User: The target is a bacterial YCII-related domain-containing protein.

Target sequence: MKFLCIYKSSKPEGTPPTQREMAEMGKLIEESVKSGILISTEGCLPSAKGARVRLSSGKFTVTDGPFTESKEIVGGFALIRANSKEEAIEHTKDFLKIAGDGETEVRQIFEPTDFVAPGSEPNHESLVSQWTGESEED

Starting minibinder: SEEEHEQVKENLKIALPFYRKAKREGHLRLLLALIKTFKAMIFPWLMANPVPPEVQREADEFLRLVREAEEAEAAEQQ

Predicted structure:
């Protein structure tokens, strides 16, 4: 199973990490990649470089950063592999102990096998091949 | 502040051994994950503050390793 983990920090943007936070995060990343838990990760530039776009009742609203009124701001995300939501939550706790005050939203990624109806024959190879086809590149 | 300058300089020094180990092991996925994570931790400060030359030199070495790793990833994706 794969989970999208979106980290939202409540710390002020631009706060440099401590030396301990850097070292502990480096170890966590090493362990998570080598164990196969961490598939990919990206960090965000400060919210001053971003915007929020909302559609509500057919009307668009665009709010440029920085998001100074927000208590929590997305700092980054990770795609992780875990055998259950509970396991994904435990890995997320390990991350938050280092990353600091905030919230991580943990969402299971939709996978081709999630379409298998009760009592039907799975066709997992054909669906995966079609979704990961090379025609999406270039 | 001078205290923040020293903290960032020390953070860059802590990050470099992780990169060198991952590069020495040929572990590109680990190198990229480390780069993306550490960049997110320190880059917001670097963008918001004037940087003294000694901190800039440490940051330039880090950025050179980042560029090398990103180029290697792009080449494997071709």

All structures and binding effects discussed here are computed, not measured.

The first round is Q77→F, in the binder's third helix, where the glutamine makes no lasting contact with the target. What happens?

Model: Predicted binding is essentially unchanged, so the starting sequence remains the working design. The phenylalanine finds no partner either.

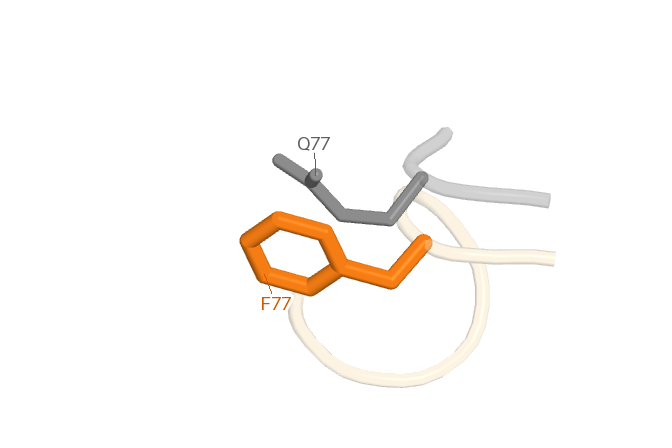
Q77→F, with the old side chain gray and the new one orange; target residues would be blue, but none is near enough to draw. The close-ups each come from a single predicted structure, whose polar contacts are dashed; some don't hold up in repeat predictions, and the text doesn't count them.

User: What about W45→Y in the second helix? The tryptophan rests against target P16.

Model: The calculation favors it, and Y45 joins the working design. Tyrosine keeps the P16 contact, and binder E4 and V8 now reach that proline too. Aromatic rings suit proline, and the smaller ring may let the first helix settle closer.

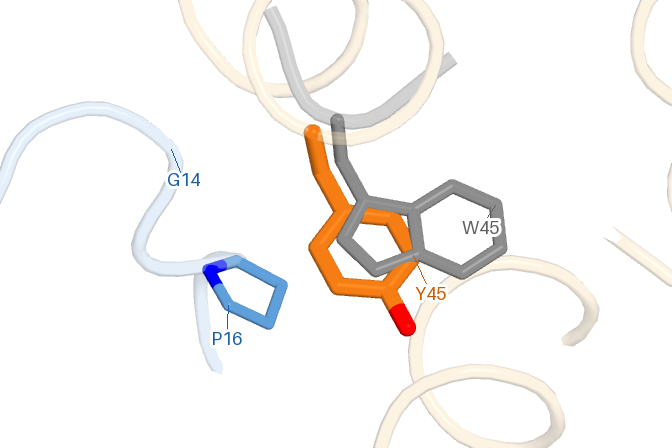
W45→Y beside target G14 and P16.

User: L34, in the second helix, lies against target G26 and I29. How does L34→E fare?

Model: It is predicted to diminish binding sharply and is dropped. The complex cannot be modelled reliably, so the new contacts are unknown. Burying a charge against this nonpolar patch is probably costly.

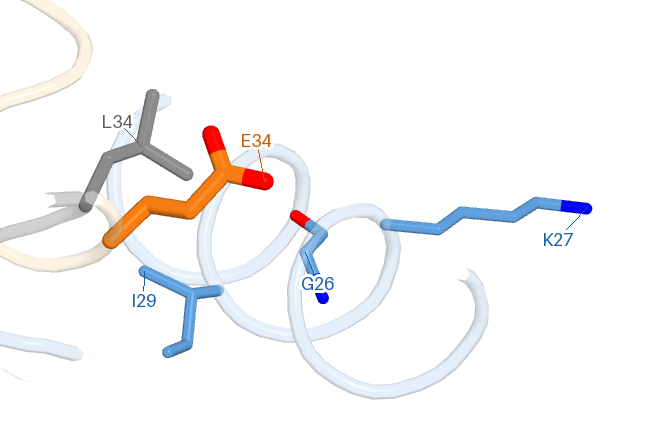
L34→E near target G26, K27 and I29.

User: E25→D shortens a first-helix residue that forms a salt bridge with target K34. Does that matter?

Model: The calculation is indifferent, and E25 stays. Aspartate loses the bridge, and the one between binder K21 and target E30 also disappears, suggesting that these pairs contribute little.

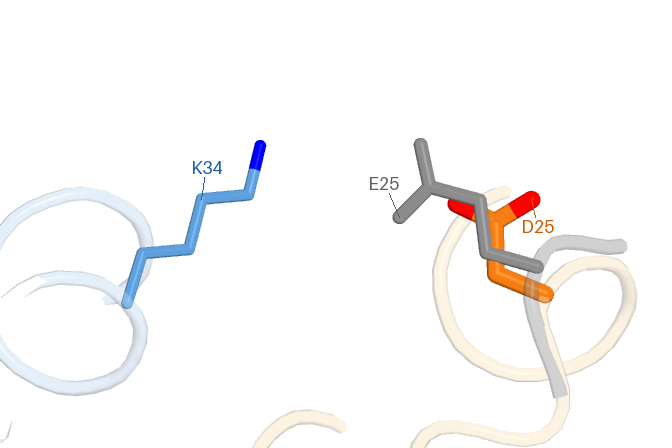
E25→D with target K34.

User: Next is Q7→M in the first helix. The glutamine touches target P16 and hydrogen-bonds to the backbone of P16 and P17.

Model: Predicted binding holds level, and Q7 is retained. Methionine gives up the hydrogen bonds and leans on target T18, which may compensate.

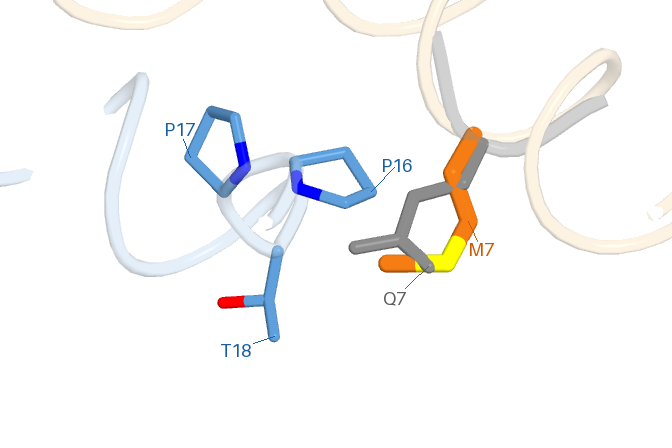
Q7→M with target P16, P17 and T18.

User: And Y19→F, at a first-helix position with no persistent target contact?

Model: This replacement is predicted to boost binding and is carried forward. Phenylalanine makes no lasting contact either, so the interface does not explain the gain. Losing the hydroxyl might improve the binder's own packing.

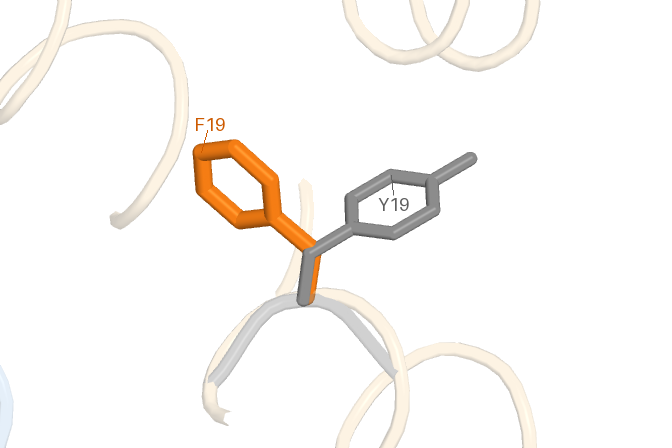
Y19→F, with no target residue close enough to show.

User: This round combines L30→E, L34→F and Y45→S in the second helix. L30 touches target I29, E30 and V33; L34 touches G26 and I29; Y45 touches G14 and P16.

Model: The set is strongly disfavored by the calculation and discarded. The new glutamate meets target V33 and K34 but sits near the like charge of target E30. F34 contacts G26, I29 and E30, while S45 touches P16 and hydrogen-bonds to the G14 backbone. Binder Q7, V8 and F18 each lose an interaction. Charge repulsion may contribute, but no replacement can be singled out.

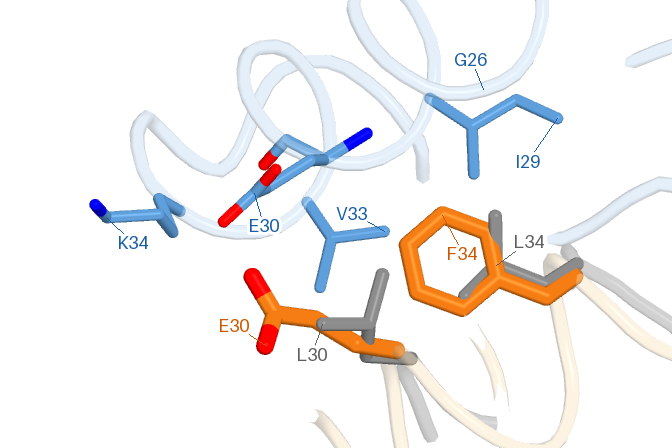
L30→E and L34→F among target G26, I29, E30, V33 and K34.

User: H27 is in a binder loop and only grazes target V33 and K34. What does H27→N do?

Model: It makes no appreciable difference to the prediction and is not adopted. Asparagine just brushes V33, so the position appears peripheral.

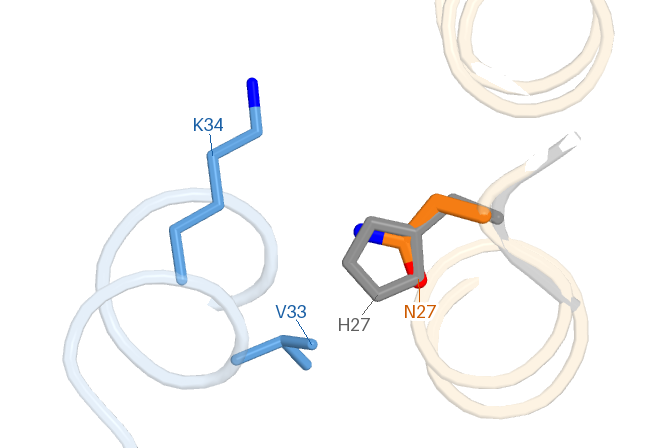
H27→N near target V33 and K34.

User: What if L34, the leucine against target G26 and I29, undergoes L34→N?

Model: Binding is predicted to diminish, so leucine stays. Asparagine hardly reaches either residue, binder F18 loses target E30, and binder E25 moves near that same negative charge. Together with the glutamate result, this suggests the site needs a nonpolar side chain, charged and neutral polar groups both fitting poorly.

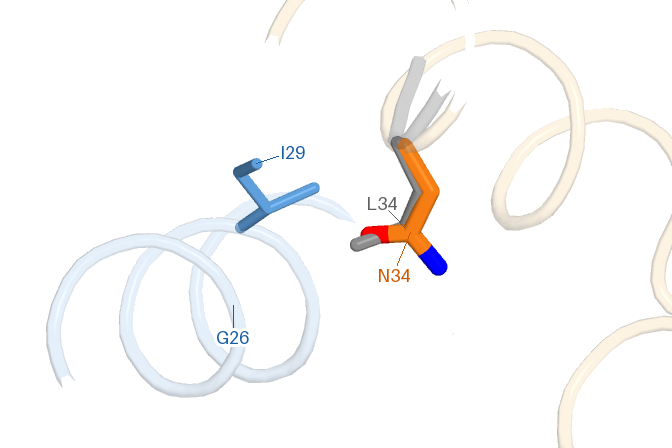
L34→N facing target G26 and I29.

User: Now take A15→R, P44→I and Y45→F together. A15, in the first helix, skims target M22. In the second, P44 skims G14 and P46, and Y45 rests on G14 and P16.

Model: The calculation disfavors them heavily, and none is kept. No trustworthy binding arrangement emerges. Arginine or isoleucine might crowd a space that held a compact residue, but the three effects cannot be separated.

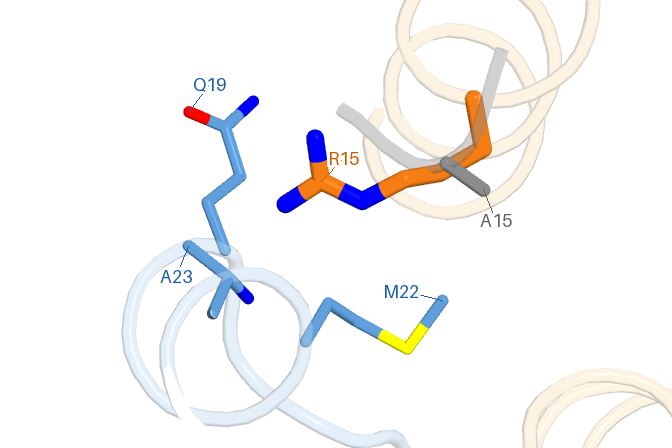
A15→R near target Q19, M22 and A23.

User: K36→E reverses a charge in the second helix. The lysine lies along target T41 and E42 and forms a salt bridge with the latter.

Model: The predicted effect is neutral, and K36 remains. Glutamate keeps both contacts despite facing a like charge, while binder R29 loses its hydrogen bond to the target I39 backbone. Solvent exposure may soften the repulsion.

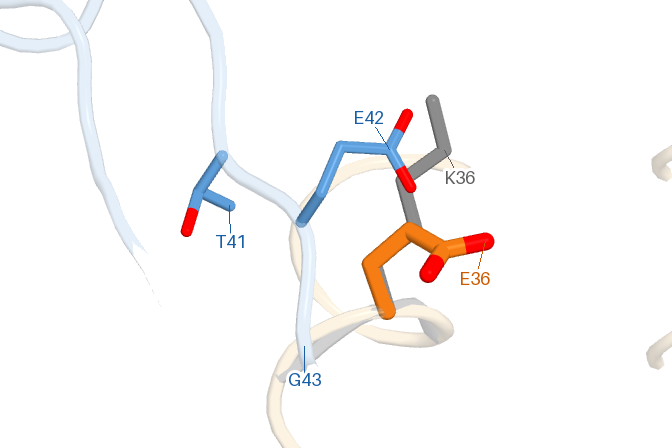
K36→E beside target T41, E42 and G43.

User: How about P44→L alone? The proline makes only glancing contact with target G14 and P46.

Model: A large loss of binding is predicted, so proline is retained. Leucine sits against target P46, and binder V8 loses target P16. Those changes hardly account for the size of the drop. Proline may set the shape of the second helix, which would also fit the result for the set containing I44.

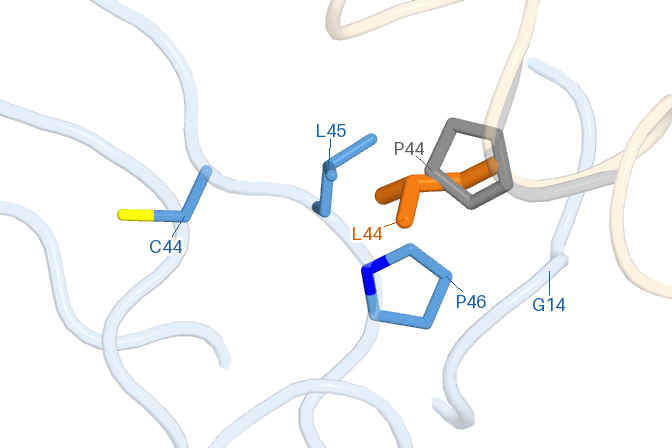
P44→L among target G14, C44, L45 and P46.

User: E76, in the third helix, has no regular partner on the target. What comes of E76→A?

Model: The calculation shows no preference, and the working design stands. Alanine likewise stays clear of the target.

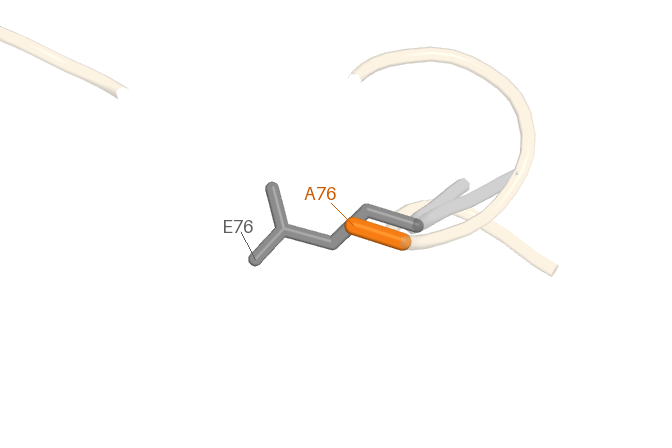
E76→A, with no target residue within drawing range.

User: F38→S replaces a second-helix ring that covers target M22 and G26. What is the result?

Model: It is disfavored by the calculation and set aside. Serine scarcely reaches M22, binder F18 loses target E30, and binder K36 loses T41. Glycine leaves room on the target helix that a ring can fill, and serine probably leaves a gap.

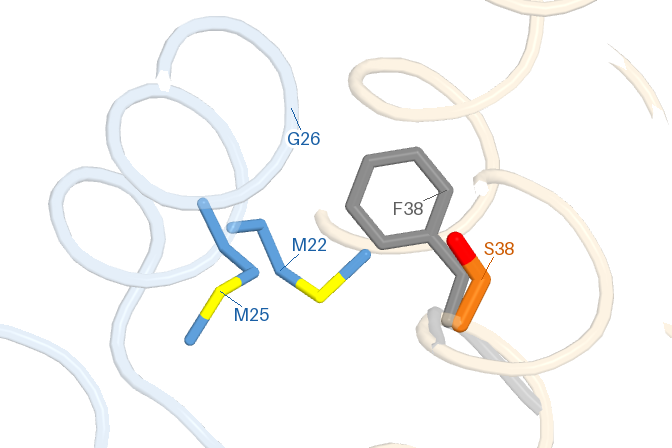
F38→S with target M22, M25 and G26.

User: One turn along, I42 contacts target M22. What about I42→Y?

Model: Predicted binding diminishes greatly, and the replacement is rejected. Tyrosine meets target P17 instead. Binder N11 shifts its packing from P17 to Q19, where it gains a backbone hydrogen bond, and binder Q7 and V8 stop packing against P16. The bulky ring seems to displace the first helix from the target loop.

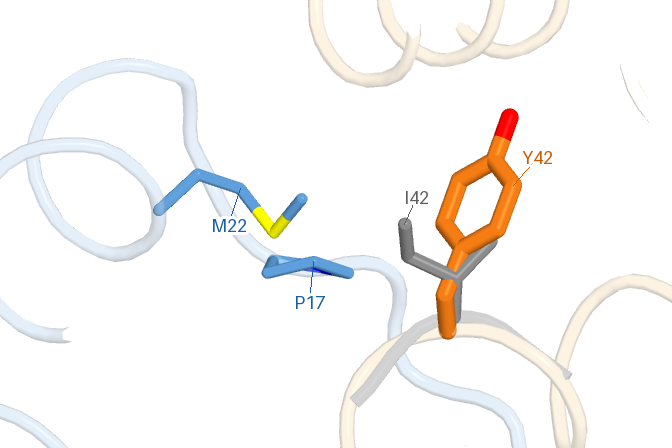
I42→Y near target P17 and M22.

User: F18, in the first helix, spans target A23, G26, K27 and E30. How does F18→M compare?

Model: The calculation disfavors methionine, so F18 stays. Only the G26 contact survives, and the salt bridge from binder E25 to target K34 is lost, although binder F38 gains M25. A flexible chain apparently cannot cover this stretch of helix as a flat ring does.

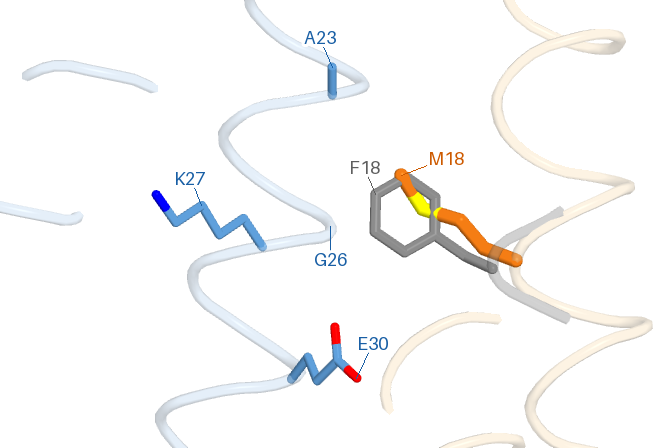
F18→M across target A23, G26, K27 and E30.

User: Consider P17→G, I42→L and V66→E in one round. Binder P17, in the first helix, and V66, in the third, have no lasting target contacts, while I42 touches target M22.

Model: Together they are predicted to boost binding, and all three enter the working design. L42 reaches target P17 as well as M22, while G17 and E66 stay off the interface. Binder E4, N11 and I14 lose packing with target P16, P17 and A23, respectively. Leucine may fit where tyrosine was too bulky, but the gain could also come from the other two replacements acting on the fold.

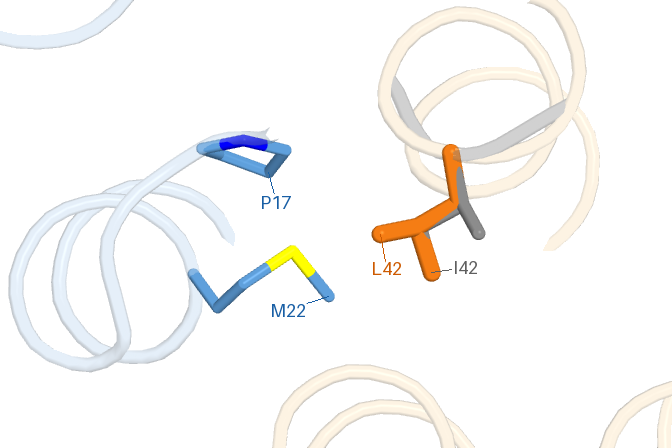
I42→L with target P17 and M22.

User: M41, in the second helix, nestles among target P17, M22 and M25. What follows from M41→L?

Model: The prediction is about even, and M41 is kept. Leucine retains only M25, so a nonpolar side chain with less reach seems tolerable, perhaps because neighboring L42 covers the other two.

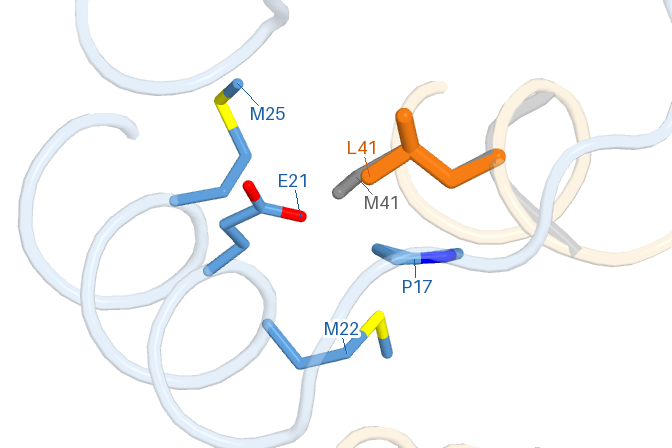
M41→L among target P17, E21, M22 and M25.

User: What about Q7→I, N11→Q and F18→L, all in the first helix? Q7 touches target P16 and hydrogen-bonds to the P16 and P17 backbone. N11 bonds to the P17 backbone and touches M22, and F18 covers A23, G26, K27 and E30.

Model: This combination is predicted to diminish binding and is not carried forward. I7 only brushes target P17, and L18 only G26, while Q11 keeps the hydrogen bond and contacts P17 and M22. Binder E10, I14 and E25 lose interactions, whereas F38, M41 and M47 gain some. Losing the ring at 18 is a plausible cause, given the methionine result, though this round does not isolate it.

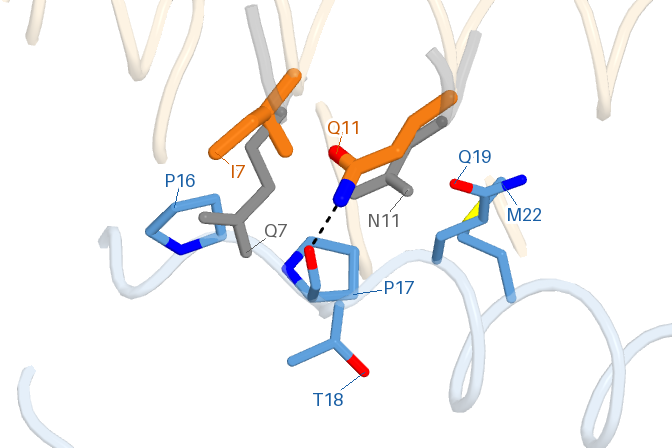
N11→Q and Q7→I along target P16, P17, T18, Q19 and M22.

User: Which design comes out best overall?

Model: The one carrying P17→G, Y19→F, I42→L, W45→Y and V66→E. It is strongly favored over the start by the calculation, and its interface is modelled with confidence.

Final sequence: SEEEHEQVKENLKIALGFFRKAKREGHLRLLLALIKTFKAMLFPYLMANPVPPEVQREADEFLRLEREAEEAEAAEQQ

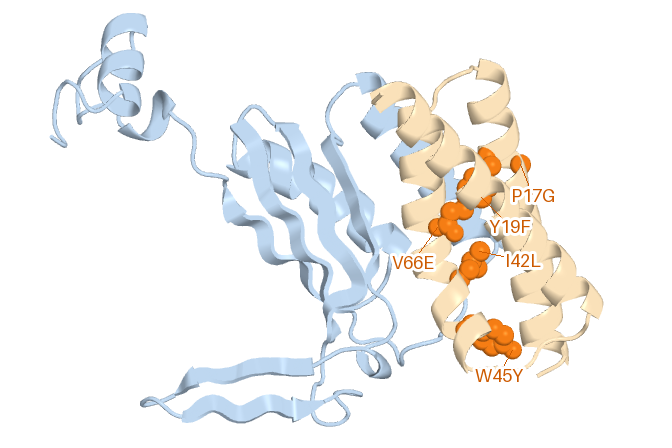
The final complex, with the target pale blue, the binder pale orange and the side chains that differ from the start as orange spheres.

User: What does this target want from a binder?

Model: The predictions favor nonpolar cover for the target helix from M22 to V33: aromatic rings at binder 18 and 38 and leucine at 34, all meeting target G26, with L30, T37 and M41 alongside. At the target's P16 and P17 loop, they favor tyrosine over tryptophan at binder 45 and a medium aliphatic side chain at 42. Binder Q7 and N11 supply backbone hydrogen bonds there, though those from Q7 appear replaceable. Proline is preferred at binder 44, and phenylalanine over tyrosine at 19, possibly for the binder's own shape.

The salt bridges from binder 21, 25 and 36 seem to matter little, as do the replacements tried at 27, 76 and 77. The predictions argue against polar or charged side chains at 34, giving up the rings at 18 or 38, a bulky ring at 42, and exchanging the proline at 44 for a larger aliphatic residue.